Mutating a minibinder against a bacterial mannan-binding domain protein

A phenylalanine at the very end of the target chain marks one edge of this site, a surface made largely of strands and loops. The target is a bacterial mannan-binding protein domain-containing protein, and the binder is an 88-residue helical miniprotein. All structures and binding outcomes here are predictions, with no experimental measurement behind them.

Target sequence: MAKFTVDVPAGPIFNQEDAEKKCPIVCAAHLGKWNGQWTTVVPGAMSVCGCEYDTDNTGTTELILDVVAGPIWNQDDAKVKCPIVCASYGGEWTGEWHTPEETWGKMSVCQCKFKF

Starting binder: DDDSDEKFYRFLARRVRVLRRLLRKVKRNPELRRENIFYAAFDAVQLRSLLRNVRRQGGDRRAYRRIYRPFRRLEREVDRLVREEFGN

A model of the two together, with the target as the first chain:
Amino acid sequence: MAKFTVDVPAGPIFNQEDAEKKCPIVCAAHLGKWNGQWTTVVPGAMSVCGCEYDTDNTGTTELILDVVAGPIWNQDDAKVKCPIVCASYGGEWTGEWHTPEETWGKMSVCQCKFKF
Amino acid sequence: DDDSDEKFYRFLARRVRVLRRLLRKVKRNPELRRENIFYAAFDAVQLRSLLRNVRRQGGDRRAYRRIYRPFRRLEREVDRLVREEFGN
């Protein structure tokens, strides 16, 4: 399989220098490698980093994606909600979650692992 | 391998349905309009990149089009809402 890429949401990125600081970290947190590409999707609030994933010859593609969830208030709440959210999309919760500052107290994301 | 492709297409189709629901929430929940638009954009940009991979790989074109056509309409609506709410 050729290179598999995902545009991974990050906070705002203002210029190339900022992207070079942020995107390697964002991609690594999703077990990918920054491919040097970034773009802004929501001005002042959300940019994305292009993250590459090596596909190997196992025959199974694994992706780690952030999935929108309702509000999550703490780790105990996440342990209840995120397994259900991820399972509803056919994935497994990785144990990670966060709330973007723009949606604090209103919406959160669960990090889910998908095998295809 | 053929089974994996079908699972991936089902996953993508489910993501399109979720995006449609998020866009309905934008209309139905004015108090959360900004947040719901943000999350619709969040979901749409990931889905767009996943669909780009499927197109590049050259699999079942009929299955791809069944997902891409409705997604494209929703993506245009997301782009419009982002421009309106977040100042272009």

Each variant is made from the current lead, initially the starting binder, and compared with it. Mutations are always in the binder, and the residues they contact belong to the target.

The first variant has arginine in place of Glu35 and valine in place of Ala41, both in helix 2. Glu35 rests against target Thr103 and forms a salt bridge with Lys106, while Ala41 only grazes Val41, Val42 and Met46. Computed binding goes down sharply, and no reliable pose emerges. Arginine may repel the lysine, or valine may crowd the interface.

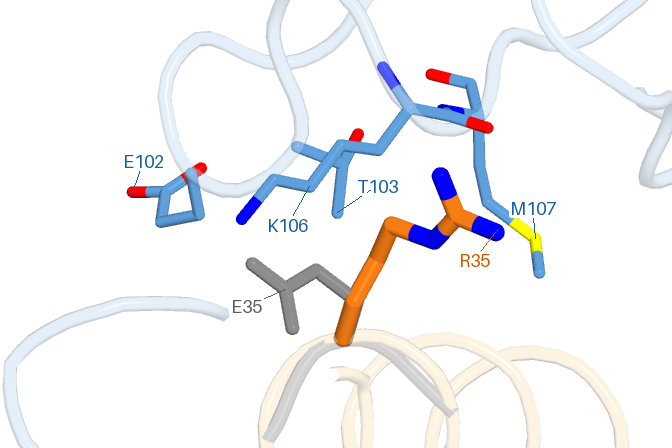
Arginine in place of Glu35, overlaid on the lead's pose near target Thr103 and Lys106, with the old side chain gray, the new one orange and target residues blue. The close-ups each come from a single predicted structure, whose polar contacts are dashed; some don't hold up in repeat predictions, and the text doesn't count them.

Next come alanine in place of Arg15, which lies on target Tyr89, and arginine in place of Tyr39, which contacts Val68 and Pro100 and hydrogen-bonds to Thr103 and the Met107 backbone. The pair comes out far behind in the prediction, without a dependable pose. Alanine likely leaves Tyr89 uncovered, and arginine may suit the largely nonpolar surroundings of position 39 poorly.

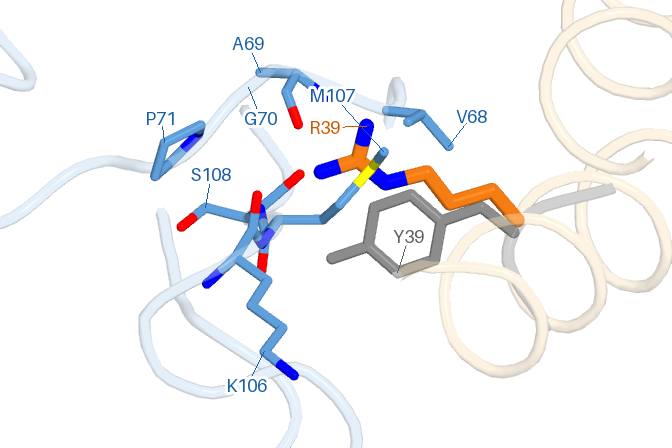
Arginine in place of Tyr39, overlaid on the lead's pose near target Val68 and Met107.

Histidine in place of Phe38 is paired with glutamate in place of Gln46. Phe38 sits against target Ala45, Met46 and Pro100; Gln46 touches Pro9 and hydrogen-bonds to the Asp66 backbone. This is expected to reduce affinity greatly, and the binder's placement becomes uncertain. Histidine offers less nonpolar surface, while glutamate loses the amide donor and brings negative charge near an aspartate. Either could be responsible.

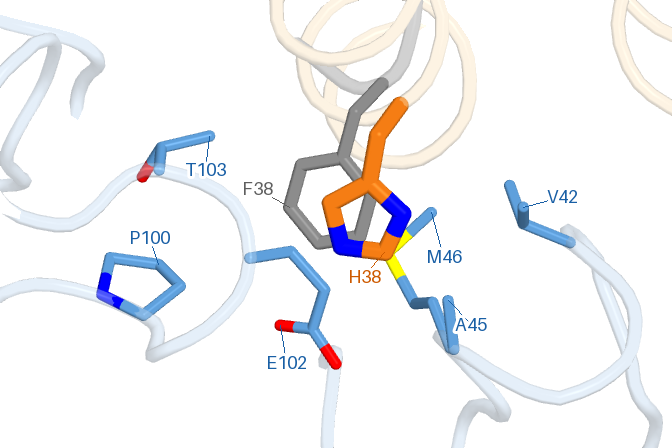
Histidine in place of Phe38, overlaid on the lead's pose near target Ala45, Met46 and Pro100.

Further along helix 2, a variant puts serine in place of Asn53 and lysine in place of Arg56. Asn53 contacts target Phe4 and Thr5, hydrogen-bonding to the latter's backbone; Arg56 just brushes Lys3 and Thr5. Computed binding is about level, and the lead stays. Ser53 keeps the Phe4 contact and the hydrogen bond, so a small polar group appears sufficient. Lys56 finds no lasting partner, and binder Arg52 loses its salt bridge to Asp7.

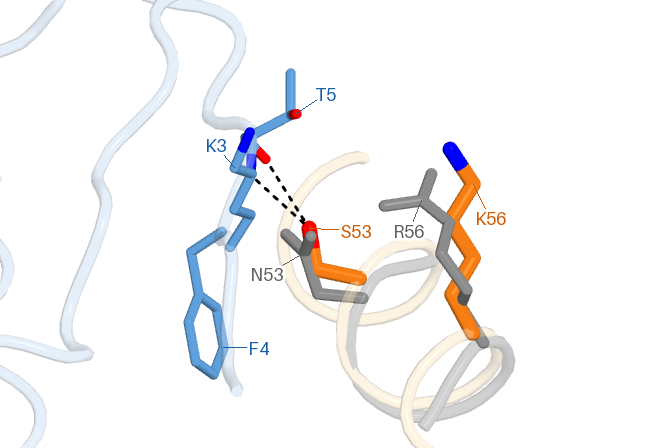
Serine in place of Asn53 and lysine in place of Arg56, beside target Lys3, Phe4 and Thr5.

Glutamate in place of Leu32, a loop residue touching target Lys106, accompanies tyrosine in place of Phe38, the ring against Ala45, Met46 and Pro100. The variant comes out ahead in the prediction and becomes the current lead. Glu32 forms a salt bridge with Lys106. Tyr38 hydrogen-bonds to the Ala45 backbone, keeps Met46 and reaches Glu102, Thr103 and Met107. Charge pairing and a ring with a polar tip are both plausible contributors.

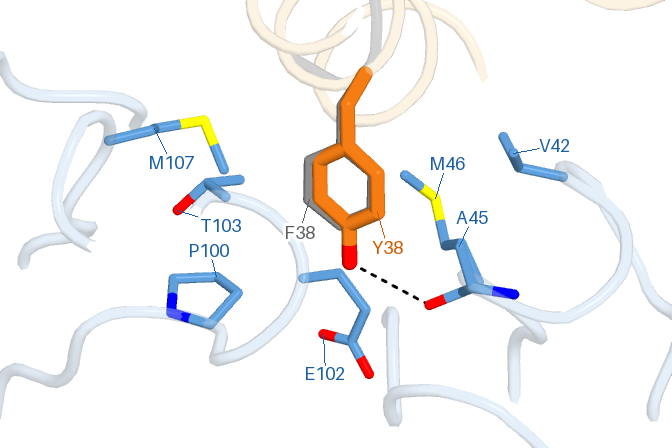
Tyrosine in place of Phe38, among target Ala45, Met46, Glu102, Thr103 and Met107.

The following variant has valine in place of both Leu50, which touches target Phe4, and Phe86, which rests on Val42 from helix 3. Predicted binding drops steeply, with no trustworthy pose. The shorter side chains may fail to reach their partners, and valine, branched close to the backbone, is also a weaker helix former.

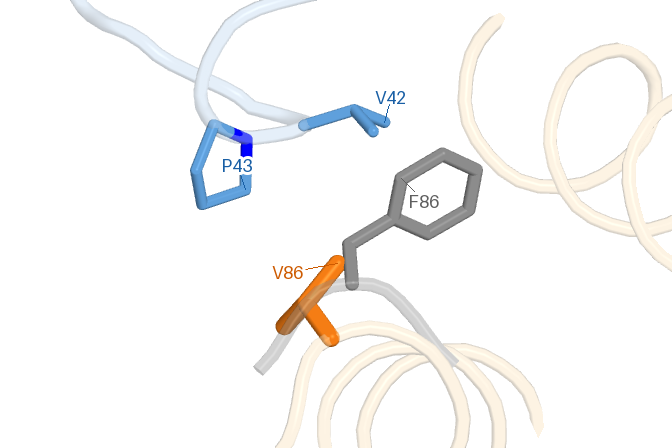
Valine in place of Phe86, overlaid on the lead's pose near target Val42 and Pro43.

Asparagine in place of Ser49 is combined with valine in place of Asn53. Ser49 lies against target Val6 and Asp7, Asn53 against Phe4 and Thr5, and they hydrogen-bond to the backbones of Asp7 and Thr5 respectively. The prediction puts this variant far behind and settles on no pose. Asparagine may be too large for so close an approach to the strand, and valine's side chain cannot hydrogen-bond.

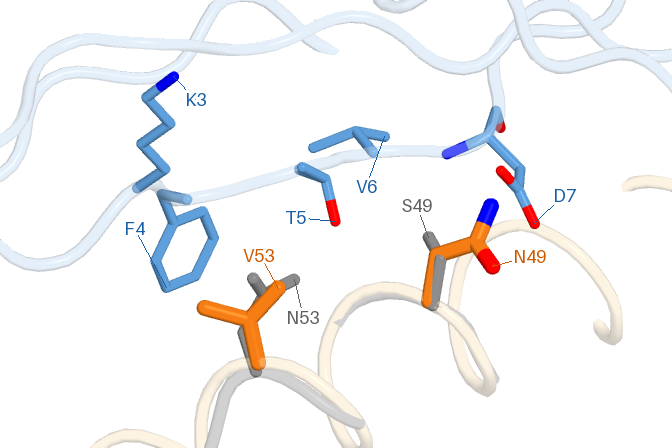
Valine in place of Asn53 and asparagine in place of Ser49, overlaid on the lead's pose along target Phe4 to Asp7.

A single mutation puts arginine in place of Gln57, a loop residue touching target Ala2. Expected affinity hardly moves, so the lead is retained. Arg57 contacts Phe4 and hydrogen-bonds to Thr61, but such peripheral interactions may be too exposed to water to add much.

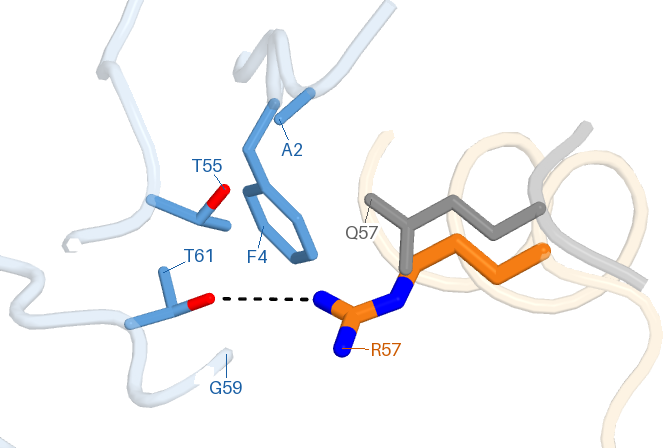
Arginine in place of Gln57, near target Ala2, Phe4 and Thr61.

Isoleucine in place of Phe8 comes with phenylalanine in place of Tyr38. From helix 1, Phe8 meets target Phe4 and Phe116; Tyr38 bonds to the Ala45 backbone and contacts neighbors including Met46. Computed binding goes down heavily, leaving the pose unresolved. Since the starting binder docks with Phe38, suspicion falls more on isoleucine breaking up the aromatic cluster, though that mutation is not tested alone.

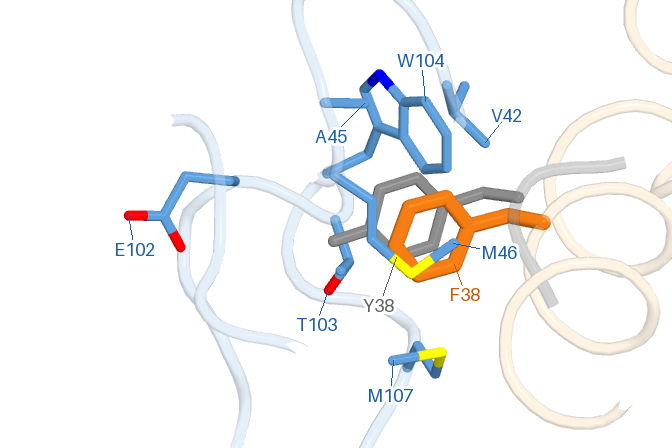
Phenylalanine in place of Tyr38, near target Ala45, Met46 and Thr103.

In helix 3, the next variant has tyrosine in place of Phe86, the ring on target Val42. It comes out even in the prediction and is not carried forward. Tyr86 still rests on Val42, suggesting that the ring makes the contact and the hydroxyl adds little.

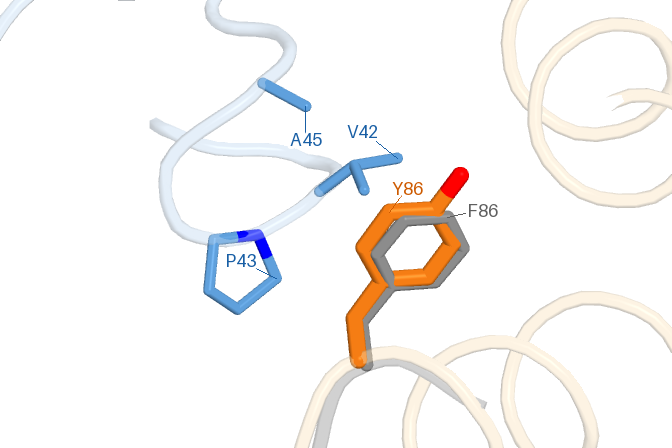
Tyrosine in place of Phe86, beside target Val42, Pro43 and Ala45.

Methionine in place of Arg15, which lies on target Tyr89, is paired with arginine in place of Gln57, which touches Ala2. This is expected to enhance affinity, and both mutations enter the current lead. Met15 stays on Tyr89, while Arg57 only skims Phe4, Gly59 and Phe116. Binder Arg14 shifts its hydrogen bond from the backbone of target Ser88 to the side chain. Arg57 alone was neutral, which points to methionine, perhaps as a long, uncharged cover for the ring, although the two may act together.

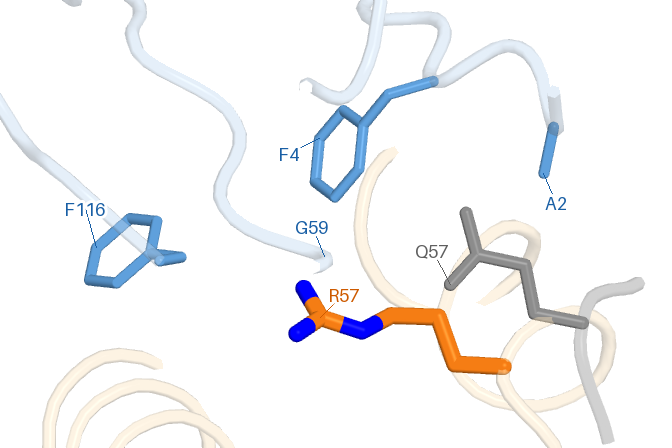
Arginine in place of Gln57, near target Phe4, Gly59 and Phe116.

Another variant puts tryptophan in place of Glu32, now only faintly touching target Lys106, and tyrosine in place of Glu35, now against Thr103 and Trp104. It comes out behind in the prediction and is dropped. Trp32 lies on Lys106, and Tyr35 meets Glu102, Thr103 and Lys106. The added ring contacts may not make up for removing negative charge near the lysine.

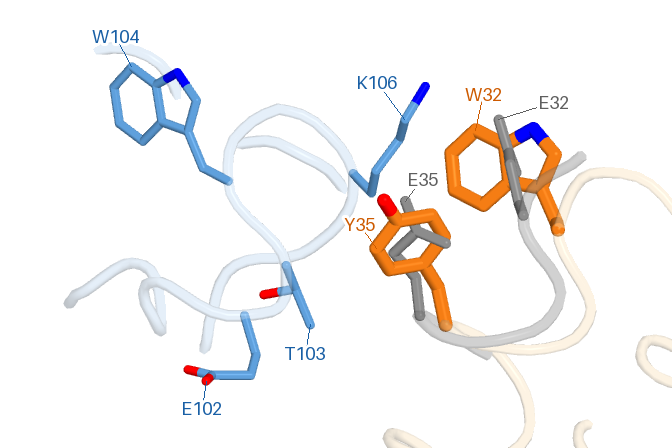
Tyrosine in place of Glu35 and tryptophan in place of Glu32, beside target Glu102, Thr103, Trp104 and Lys106.

Near the start of helix 1, arginine goes in place of Ser4, which touches target Phe116. Computed binding goes up, making this the current lead. Arg4 keeps Phe116, extends over Gly59 and Thr60, and hydrogen-bonds to Thr60 and the backbones of Thr58 and Gly59. The gain belongs to this mutation alone, probably because the long side chain delivers hydrogen-bond donors to a loop that serine cannot reach.

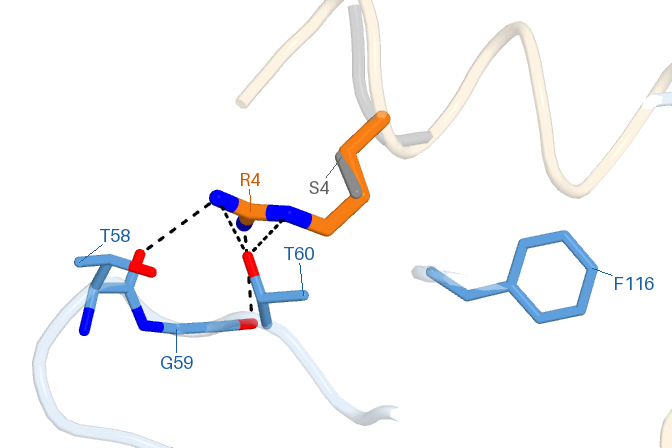
Arginine in place of Ser4, with target Thr58, Gly59, Thr60 and Phe116.

Tyrosine in place of Leu22 is tried with arginine in place of Asn53. Leu22 has only a glancing contact with target Val68, while Asn53 touches Phe4 and bonds to the Thr5 backbone. A large reduction in affinity is expected, and no convincing pose is found. Both replacements add bulk, and arginine may overfill a spot where asparagine and serine fit.

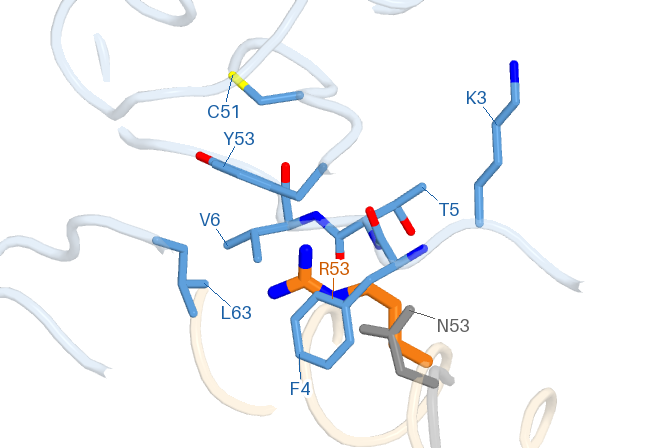
Arginine in place of Asn53, overlaid on the lead's pose near target Phe4 and Thr5.

In the middle of helix 2, isoleucine in place of Phe42 joins proline in place of Ser49. Phe42 spans target Pro9, Met46, Asp66 and Val109; Ser49 contacts Val6 and bonds to the Asp7 backbone. Computed binding falls a long way, and the docking is uncertain. Isoleucine probably underfills the ring's space, while proline removes the hydroxyl and tends to kink a helix.

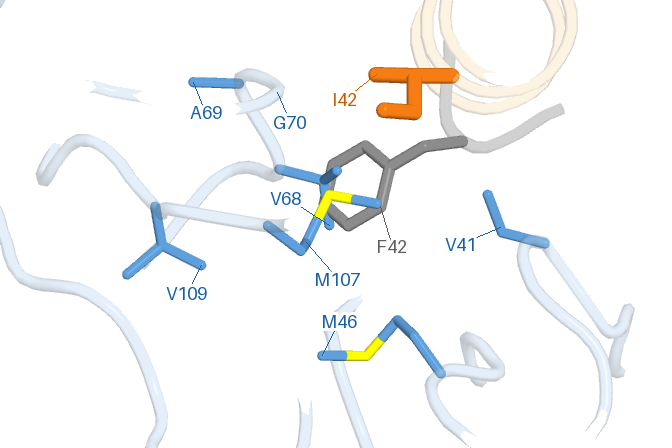
Isoleucine in place of Phe42, near target Met46, Val68 and Val109.

A further variant has phenylalanine in place of Glu35, which touches target Trp104, and threonine in place of Asn53, which meets Phe4 and the Thr5 backbone. It lands far behind in the prediction. Phe35 contacts Thr103, Lys106 and Met107, and Thr53 preserves asparagine's interactions. Elsewhere, binder Met15 leaves Tyr89, and binder Tyr38 and Tyr39 leave Pro100. The local contacts do not explain so large a drop, though lost charge at 35 or branching at 53 would fit the earlier variants.

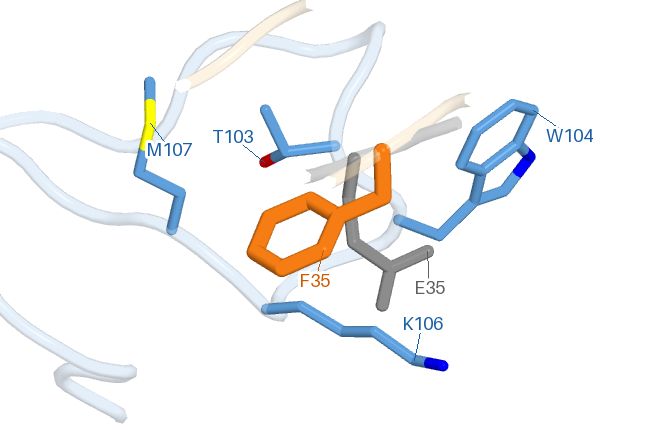
Phenylalanine in place of Glu35, near target Thr103, Trp104, Lys106 and Met107.

The best design overall carries Arg4, Met15, Glu32, Tyr38 and Arg57, and comes out far ahead of the starting binder in the prediction, with a confidently modelled interface. The Glu32 salt bridge and Tyr38 hydrogen bond do not persist in its model, so their importance is uncertain.

Final binder: DDDRDEKFYRFLARMVRVLRRLLRKVKRNPEERRENIYYAAFDAVQLRSLLRNVRRRGGDRRAYRRIYRPFRRLEREVDRLVREEFGN

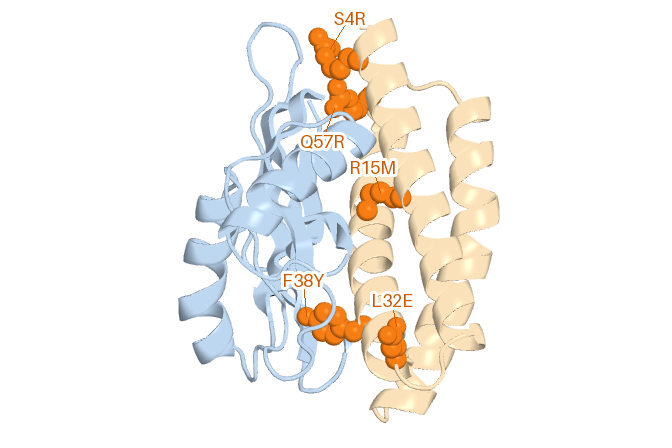
The final complex, with the target pale blue, the binder pale orange and side chains that differ from the start as orange spheres.

The predictions favor an aromatic framework: binder Phe8 and Phe11 around target Phe116, Tyr38 and Tyr39 near Pro100, Phe42 against Pro9, Met46 and Val109, and phenylalanine or tyrosine at 86 on Val42. Binder Leu50 and Met15 add nonpolar cover for target Phe4 and Tyr89. Exposed target backbone appears to want well-fitted hydrogen-bonding groups, namely glutamine at binder position 46, serine at 49, asparagine or serine at 53, and arginine at 4, the only mutation shown to help by itself. Glutamates at 32 and 35 are favored near the target's Lys106 loop.

The predictions argue against shrinking the nonpolar anchors, putting larger side chains or proline at 49, using bulky or branched residues at 53, and trading the glutamates for aromatic or positive groups. These cautions come from paired mutations, so each is less certain for a single position.